# Substitutions in a minibinder against a Cystobacterineae MXAN-0049 domain protein

The starting design was a 63-residue minibinder that sat with three strands and a helix against its target, the Immunity MXAN-0049 protein domain-containing protein from Cystobacterineae. All structures and binding outcomes described here were computed, and none was measured.

Target sequence: MRFYSWTTLGQPDVEQCFLDAAPQGLGARSSFLARGKSVKGLYPESPRIDLSEENPGLRLESFVGNIKRMLVVSRPLRALLEQWCKGQEVEYLPVHIYNHRGRLHTDDYSIVNPLGTLDCIDLERSEVEMMEGEVVGVGRIVLSPAKLERPPHLFRVREAPDFYVISEPLAEALKAGGFTNVVLEPLEVANT

Starting binder sequence: GIEDATYIIKVKDEKDAKKLFKKLYKILKKEFKKLGLEIEMKYSHVPYPGKNYLILDIWEKEN

This is the structural model for those sequences.
Amino acid sequence: MRFYSWTTLGQPDVEQCFLDAAPQGLGARSSFLARGKSVKGLYPESPRIDLSEENPGLRLESFVGNIKRMLVVSRPLRALLEQWCKGQEVEYLPVHIYNHRGRLHTDDYSIVNPLGTLDCIDLERSEVEMMEGEVVGVGRIVLSPAKLERPPHLFRVREAPDFYVISEPLAEALKAGGFTNVVLEPLEVANT
Amino acid sequence: GIEDATYIIKVKDEKDAKKLFKKLYKILKKEFKKLGLEIEMKYSHVPYPGKNYLILDIWEKEN
């Protein structure tokens, strides 16, 4: 089976909305959204994100590019993900995006936070950086087929929890749905 | 203990990101250990058109 990474930067386009912040009110725990940790009981009532001041664009795509390593998706894209991730622990967190003039731009978007991680990479073939016996960084990822016999359709990598992997069936559904700004890159799967 | 911290730092390229991370790793691991704190540190290099970022994650090690 083939797998793809879902790149959270989106495609570069000055006309598009871009985020450089997590929802206001999470403080330091905004990092949980990049680690696959639950924000249940921590999530703000008014989850405001202001558009990046460095990016003037206002066009909303199905996926909103960001530097915070979040899956920020439109309502229709969220609905597709809810269908494909049934039986999986995923948090769907509403966000309220405000434009550069402090006016509400949309309240119809959500962060998709798949909880936990999967032990899924071939450590010998992947670019893994070690310091003092710890994984400190992961470059090119090679997936291990022995660790992928019944994977979820959307999951995080144990050694790089900010890295999102999707199955080929979900990738095909995303393409068929005509969702915009969804950037998928094929991942190598170890052969032998 | 400490709270999670994430820093997004402008860098020149991936080589610069790795060099900066290795320097910070040695300093922060040592200084936090003096305070009786065991931390984990991870980094990512994130290329973006016209910009390069080091994303640095720091959290208290779990037993």

The binder's second strand paired backbone to backbone with the target, through binder Tyr43 and target Val136, and its helix lay over target Met131 and Val136. Side chains from the binder's strands reached target Phe18, Ile67 and Arg69, while its N-terminal loop rested against target Ala28, Ser31 and Arg35.

Design 1. S44K replaced binder Ser44, a second-strand residue that hydrogen-bonded to target Asp162. Predicted binding to the target improved. Lys44 formed a salt bridge with the same aspartate, and a full positive charge probably suited that acidic loop residue better than a neutral hydroxyl had. Binder Val46 and Ile55 also gained contact with target Ile67. S44K was carried forward as the running best.

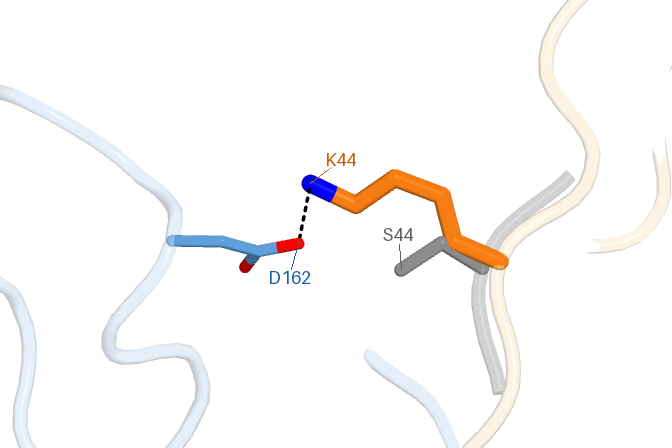
S44K beside target Asp162, with the old side chain in gray, the new one in orange and the target residue in blue. Each close-up shows one of several predicted models, with close polar atoms joined by dashes; only those that persist from model to model count as bonds in the text.

Design 2. K10R changed binder Lys10, on the first strand, which formed a salt bridge with target Glu54. Carrying it, the binder was predicted to bind much like the running best. Arg10 made the same bridge, so either positive side chain appeared to serve. Lys10 was kept.

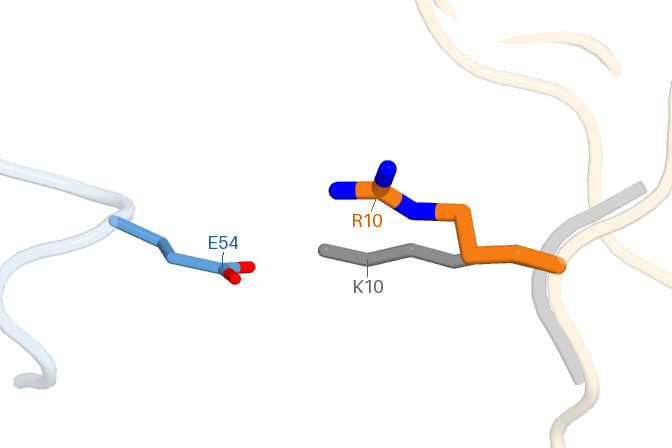
K10R beside target Glu54.

Design 3. Y48H replaced binder Tyr48, which lay against target Phe18 at the end of the second strand. The modelled hold on the target was neither tighter nor looser. His48 still met Phe18 and also touched target Leu9, suggesting that a smaller ring could cover this patch. Tyr48 stayed.

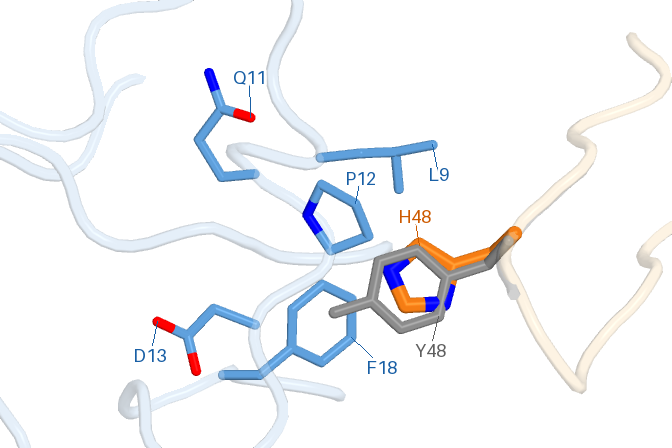
Y48H among target Leu9, Gln11, Pro12, Asp13 and Phe18.

Design 4. Y53W+I55D altered the binder's third strand, where Tyr53 touched target Ile67 and Ile55 touched target Ile67 and Arg69. Predicted binding was greatly reduced. Trp53 stayed against Ile67, whereas Asp55 left it and formed a salt bridge with Arg69. Elsewhere, binder Lys10 lost its bridge to target Glu54 and binder Lys22 gained one to target Glu129. Placing a carboxylate beside a hydrophobic patch may have cost more than the ion pair returned, but neither substitution was tested alone, so the bulkier tryptophan could also have contributed. Both were dropped.

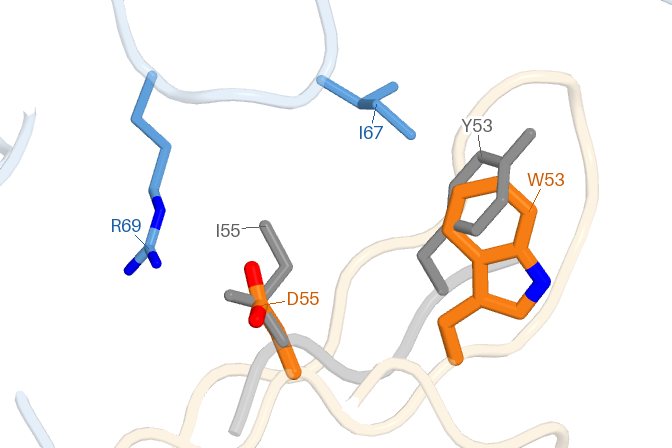
Y53W+I55D beside target Ile67 and Arg69.

Design 5. I39R changed binder Ile39, a second-strand residue that only grazed target Glu134. With this substitution, the binder was expected to be no different in strength from the running best. Arg39 remained at the margin and formed no salt bridge, which probably explained why the complementary charge added nothing. It was not retained.

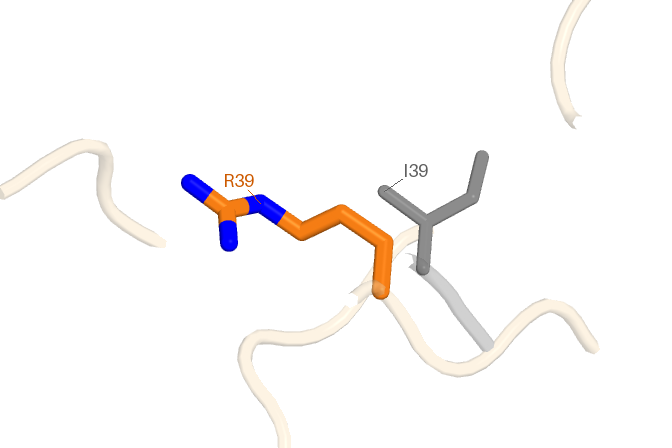
I39R, with no target residue close enough to be drawn.

Design 6. E3Q+P47A changed binder Glu3, in the N-terminal loop, and Pro47, on the second strand. Glu3 touched target Ala28 and paired with target Arg29, while Pro47 scarcely reached target Leu9. The computed hold stayed about the same. Gln3 kept the Ala28 contact without the salt bridge, and Ala47 remained peripheral. The ion pair seemed to contribute little, as is common for exposed ones. Neither substitution was kept.

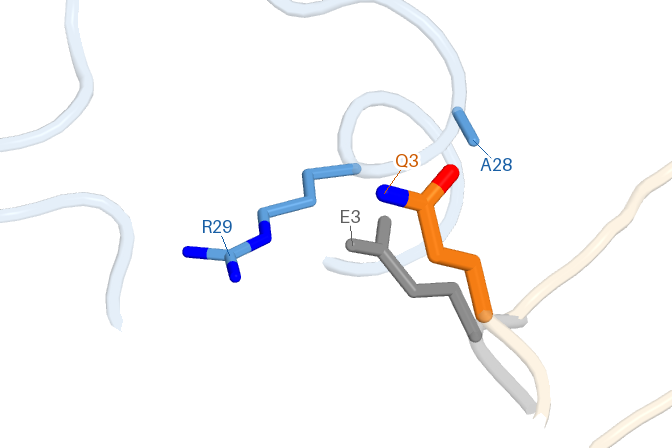
E3Q beside target Ala28 and Arg29.

Design 7. V46A+P49L replaced binder Val46, which met target Leu9 and Ile67 from the second strand, and Pro49, which met target Pro12 from the following loop. Binding after these substitutions was predicted to improve. Ala46 largely withdrew from its partners, but Leu49 extended along target Pro12, Asp13 and Val14, and binder Tyr48 gained contact with Pro12. Broader coverage of this target loop plausibly outweighed the lost valine contacts, although the credit could not be assigned to either substitution alone. Both joined S44K in the running best.

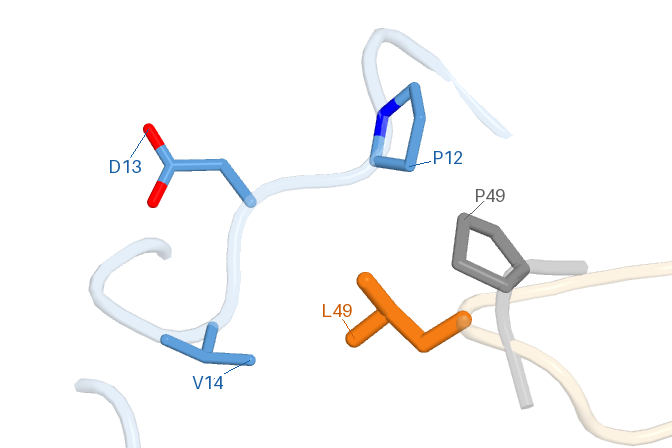
P49L beside target Pro12, Asp13 and Val14.

Design 8. Y25E changed Tyr25 on the binder's helix. Its ring lay against target Met131, Glu132 and Val136, and it hydrogen-bonded to the Met131 backbone. Carrying Y25E, the design was predicted to be a weaker binder than the running best. Glu25 kept contact with Met131 but left Val136 and brought a negative charge close to Glu132. Lost ring packing and charge repulsion were the likely causes. Tyr25 was retained.

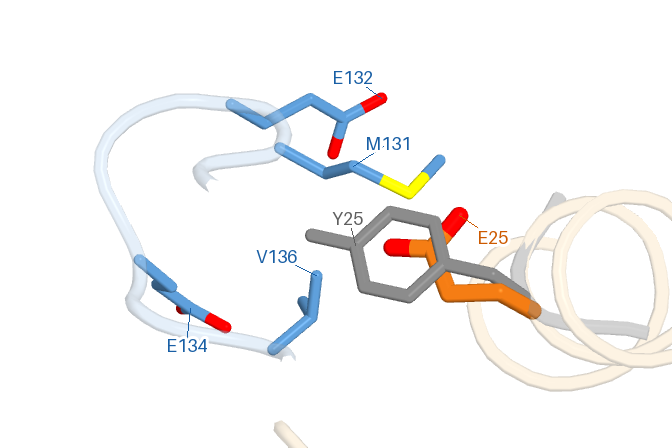
Y25E among target Met131, Glu132, Glu134 and Val136.

Design 9. Y43W enlarged binder Tyr43, on the second strand, which touched target Glu129 and Val136, hydrogen-bonding to the former and pairing backbones with the latter. The predicted hold was neither tighter nor looser. Trp43 preserved the hydrogen bonding and the Val136 contact, so the larger ring apparently did the same job. The running best was unchanged.

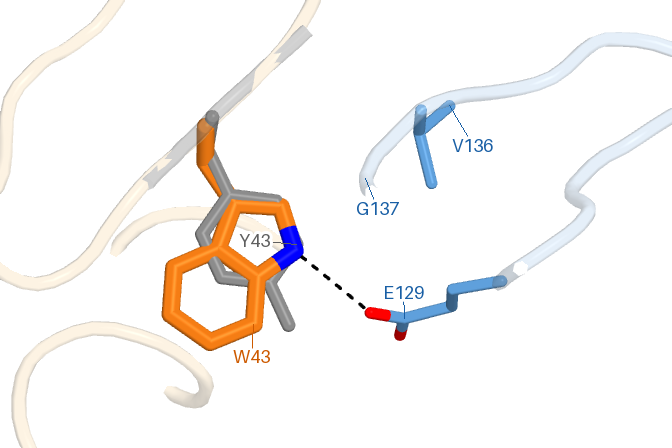
Y43W beside target Glu129, Val136 and Gly137.

Design 10. Y48H was tried again, now that binder Tyr48 sat next to Leu49 and touched target Pro12 as well as Phe18. Modelled binding was essentially unchanged. His48 kept Phe18 and lost Pro12, which suggested that the tyrosine's contact with Pro12 was not a major source of the gain in design 7. Tyr48 again stayed.

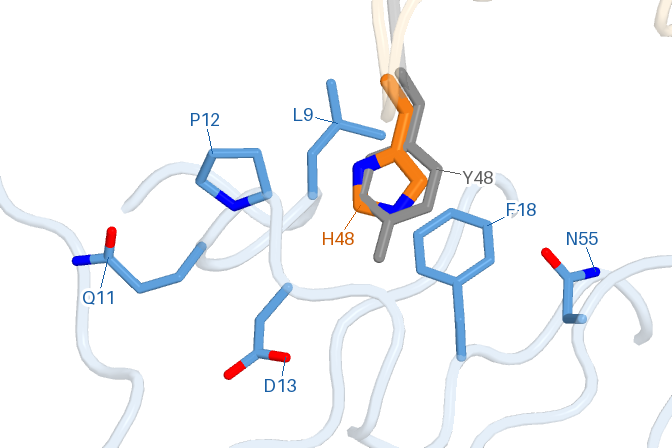
Y48H among target Leu9, Gln11, Pro12, Asp13, Phe18 and Asn55.

Design 11. K22Q removed the charge from binder Lys22, a helix residue resting on target Met131. The resulting binder was expected to bind about as well as the running best. Gln22 rested on the same methionine, so this contact probably depended on the side chain's carbon stem more than on its charge. The substitution was not adopted.

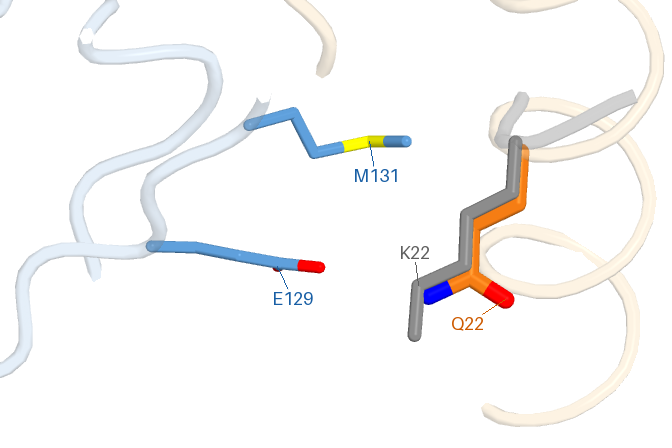
K22Q beside target Glu129 and Met131.

Design 12. Y43W+Y48H combined the ring swaps on the binder's second strand, where Tyr43 engaged target Glu129 and Val136 and Tyr48 engaged target Pro12 and Phe18. There was no clear effect on the computed hold. Trp43 reproduced the tyrosine's contacts, His48 kept only Phe18, and binder Lys51 lost its salt bridge to target Glu54. The swaps seemed as well tolerated together as apart, and neither was carried forward.

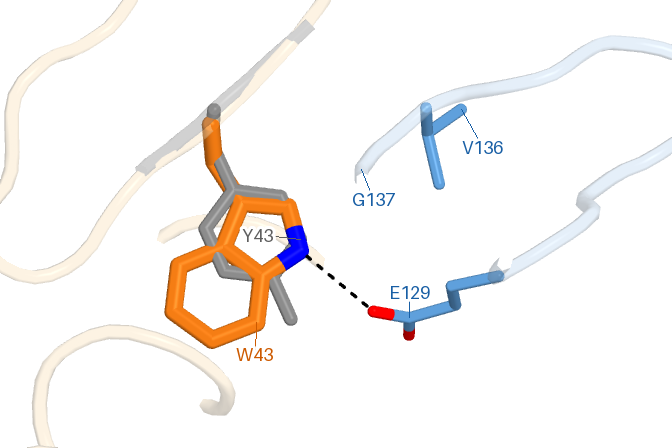
Y43W in the combined design, beside target Glu129, Val136 and Gly137.

Design 13. W59Q replaced binder Trp59, on the third strand, which lay against target Arg35. Predicted binding remained about the same. Gln59 hydrogen-bonded to that arginine instead. Either the polar contact made up for the ring or the position contributed little in the first place. Trp59 was kept.

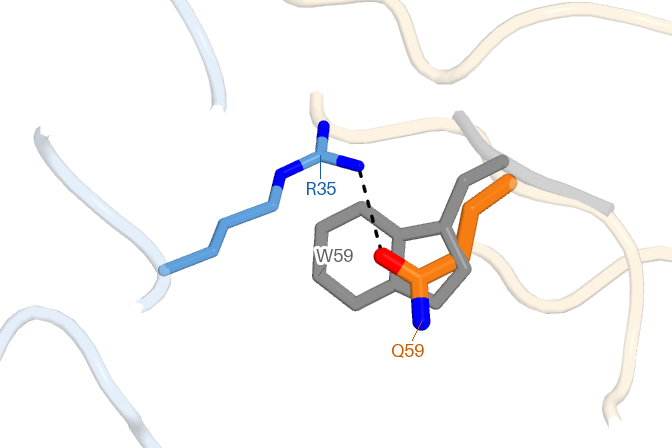
W59Q beside target Arg35.

Design 14. K42A shortened binder Lys42, a second-strand residue that touched target Val136 and hydrogen-bonded to the backbones of target Val135 and Glu159. Carrying it, the binder was modelled as no different in strength from the running best. Ala42 kept only the Val136 contact, while binder Glu3 gained a salt bridge to target Arg29 and binder Thr6 a hydrogen bond to target Arg69. The lysine's bonds were perhaps dispensable, or were offset by these gains. Lys42 stayed.

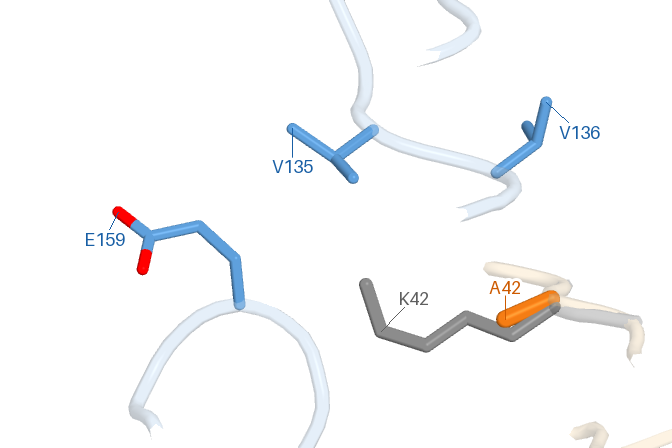
K42A beside target Val135, Val136 and Glu159.

Design 15. K44E+W59F changed binder Lys44, which formed the salt bridge with target Asp162, and binder Trp59, which lay against target Arg35. The predicted hold was far looser. The binder could not be placed reliably on the target, so no new contacts could be read. Repulsion between Glu44 and Asp162 was the likelier cause, since lysine had helped at that position and position 59 had tolerated glutamine, but neither substitution was isolated. Both were discarded.

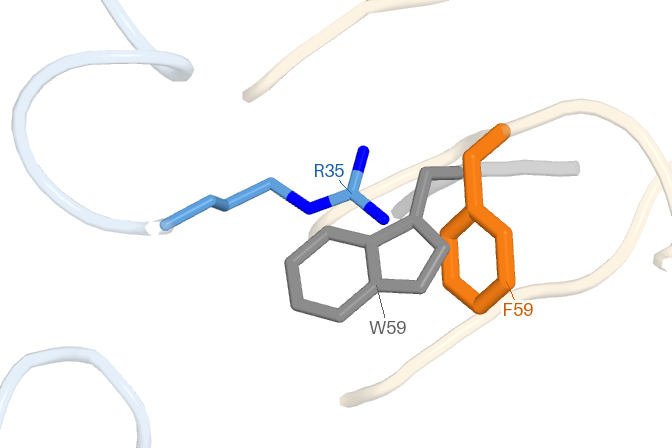
W59F beside target Arg35, with the variant laid onto the earlier design's pose.

Design 16. Y25F removed the hydroxyl of binder Tyr25, the helix residue that hydrogen-bonded to the target Met131 backbone and covered target Met131, Glu132 and Val136. Computed binding was about unchanged. Phe25 lost the hydrogen bond but covered the same residues. Together with Y25E, this suggested that the ring mattered more than the hydroxyl. The substitution was not kept.

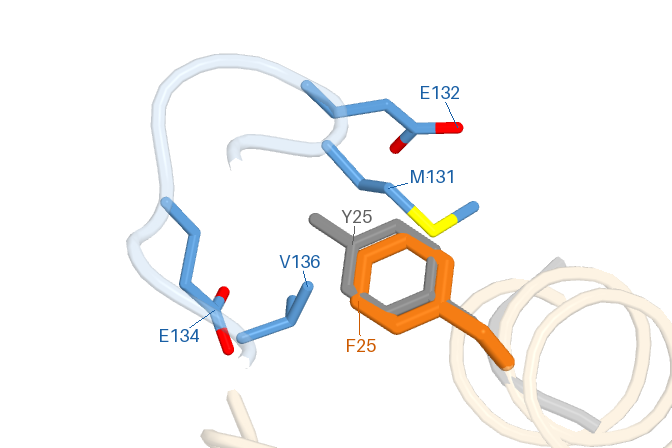
Y25F among target Met131, Glu132, Glu134 and Val136.

The best design overall was design 7, which carried S44K+V46A+P49L. It was predicted to bind better than the starting design, and its interface was modelled with confidence.

Final binder sequence: GIEDATYIIKVKDEKDAKKLFKKLYKILKKEFKKLGLEIEMKYKHAPYLGKNYLILDIWEKEN

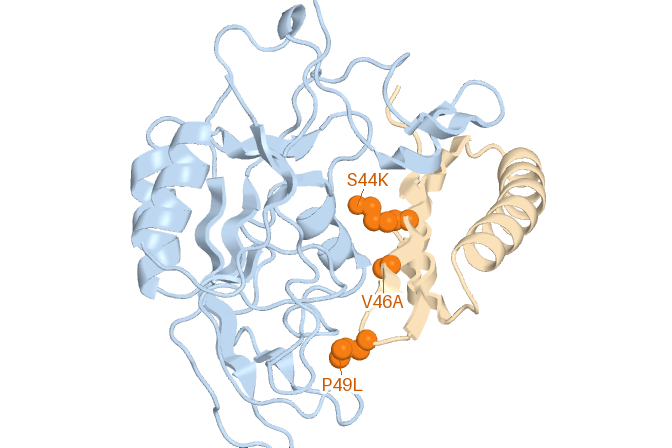
The final complex, with the target in pale blue, the binder in pale orange and the side chains of S44K+V46A+P49L as orange spheres.

The predictions favored a binder with a positive side chain at position 44, facing target Asp162, and with leucine at 49 along target Pro12 to Val14, a gain seen only alongside alanine at 46. They also favored an aromatic ring at binder position 25, over target Met131 and Val136, and keeping binder Tyr53 and Ile55 against target Ile67. Binder position 43 maintained the backbone pairing with target Val136 as either tyrosine or tryptophan, and position 48 covered target Phe18 as either tyrosine or histidine. The substitutions tried at binder positions 3, 10, 22, 39, 42 and 47, and glutamine at 59, made little predicted difference.

The main thing to avoid appeared to be a new acidic side chain near target Glu132, Asp162 or the hydrophobic Ile67. Every design predicted to bind more weakly introduced one, at binder position 25, 44 or 55, although only Y25E was tested on its own.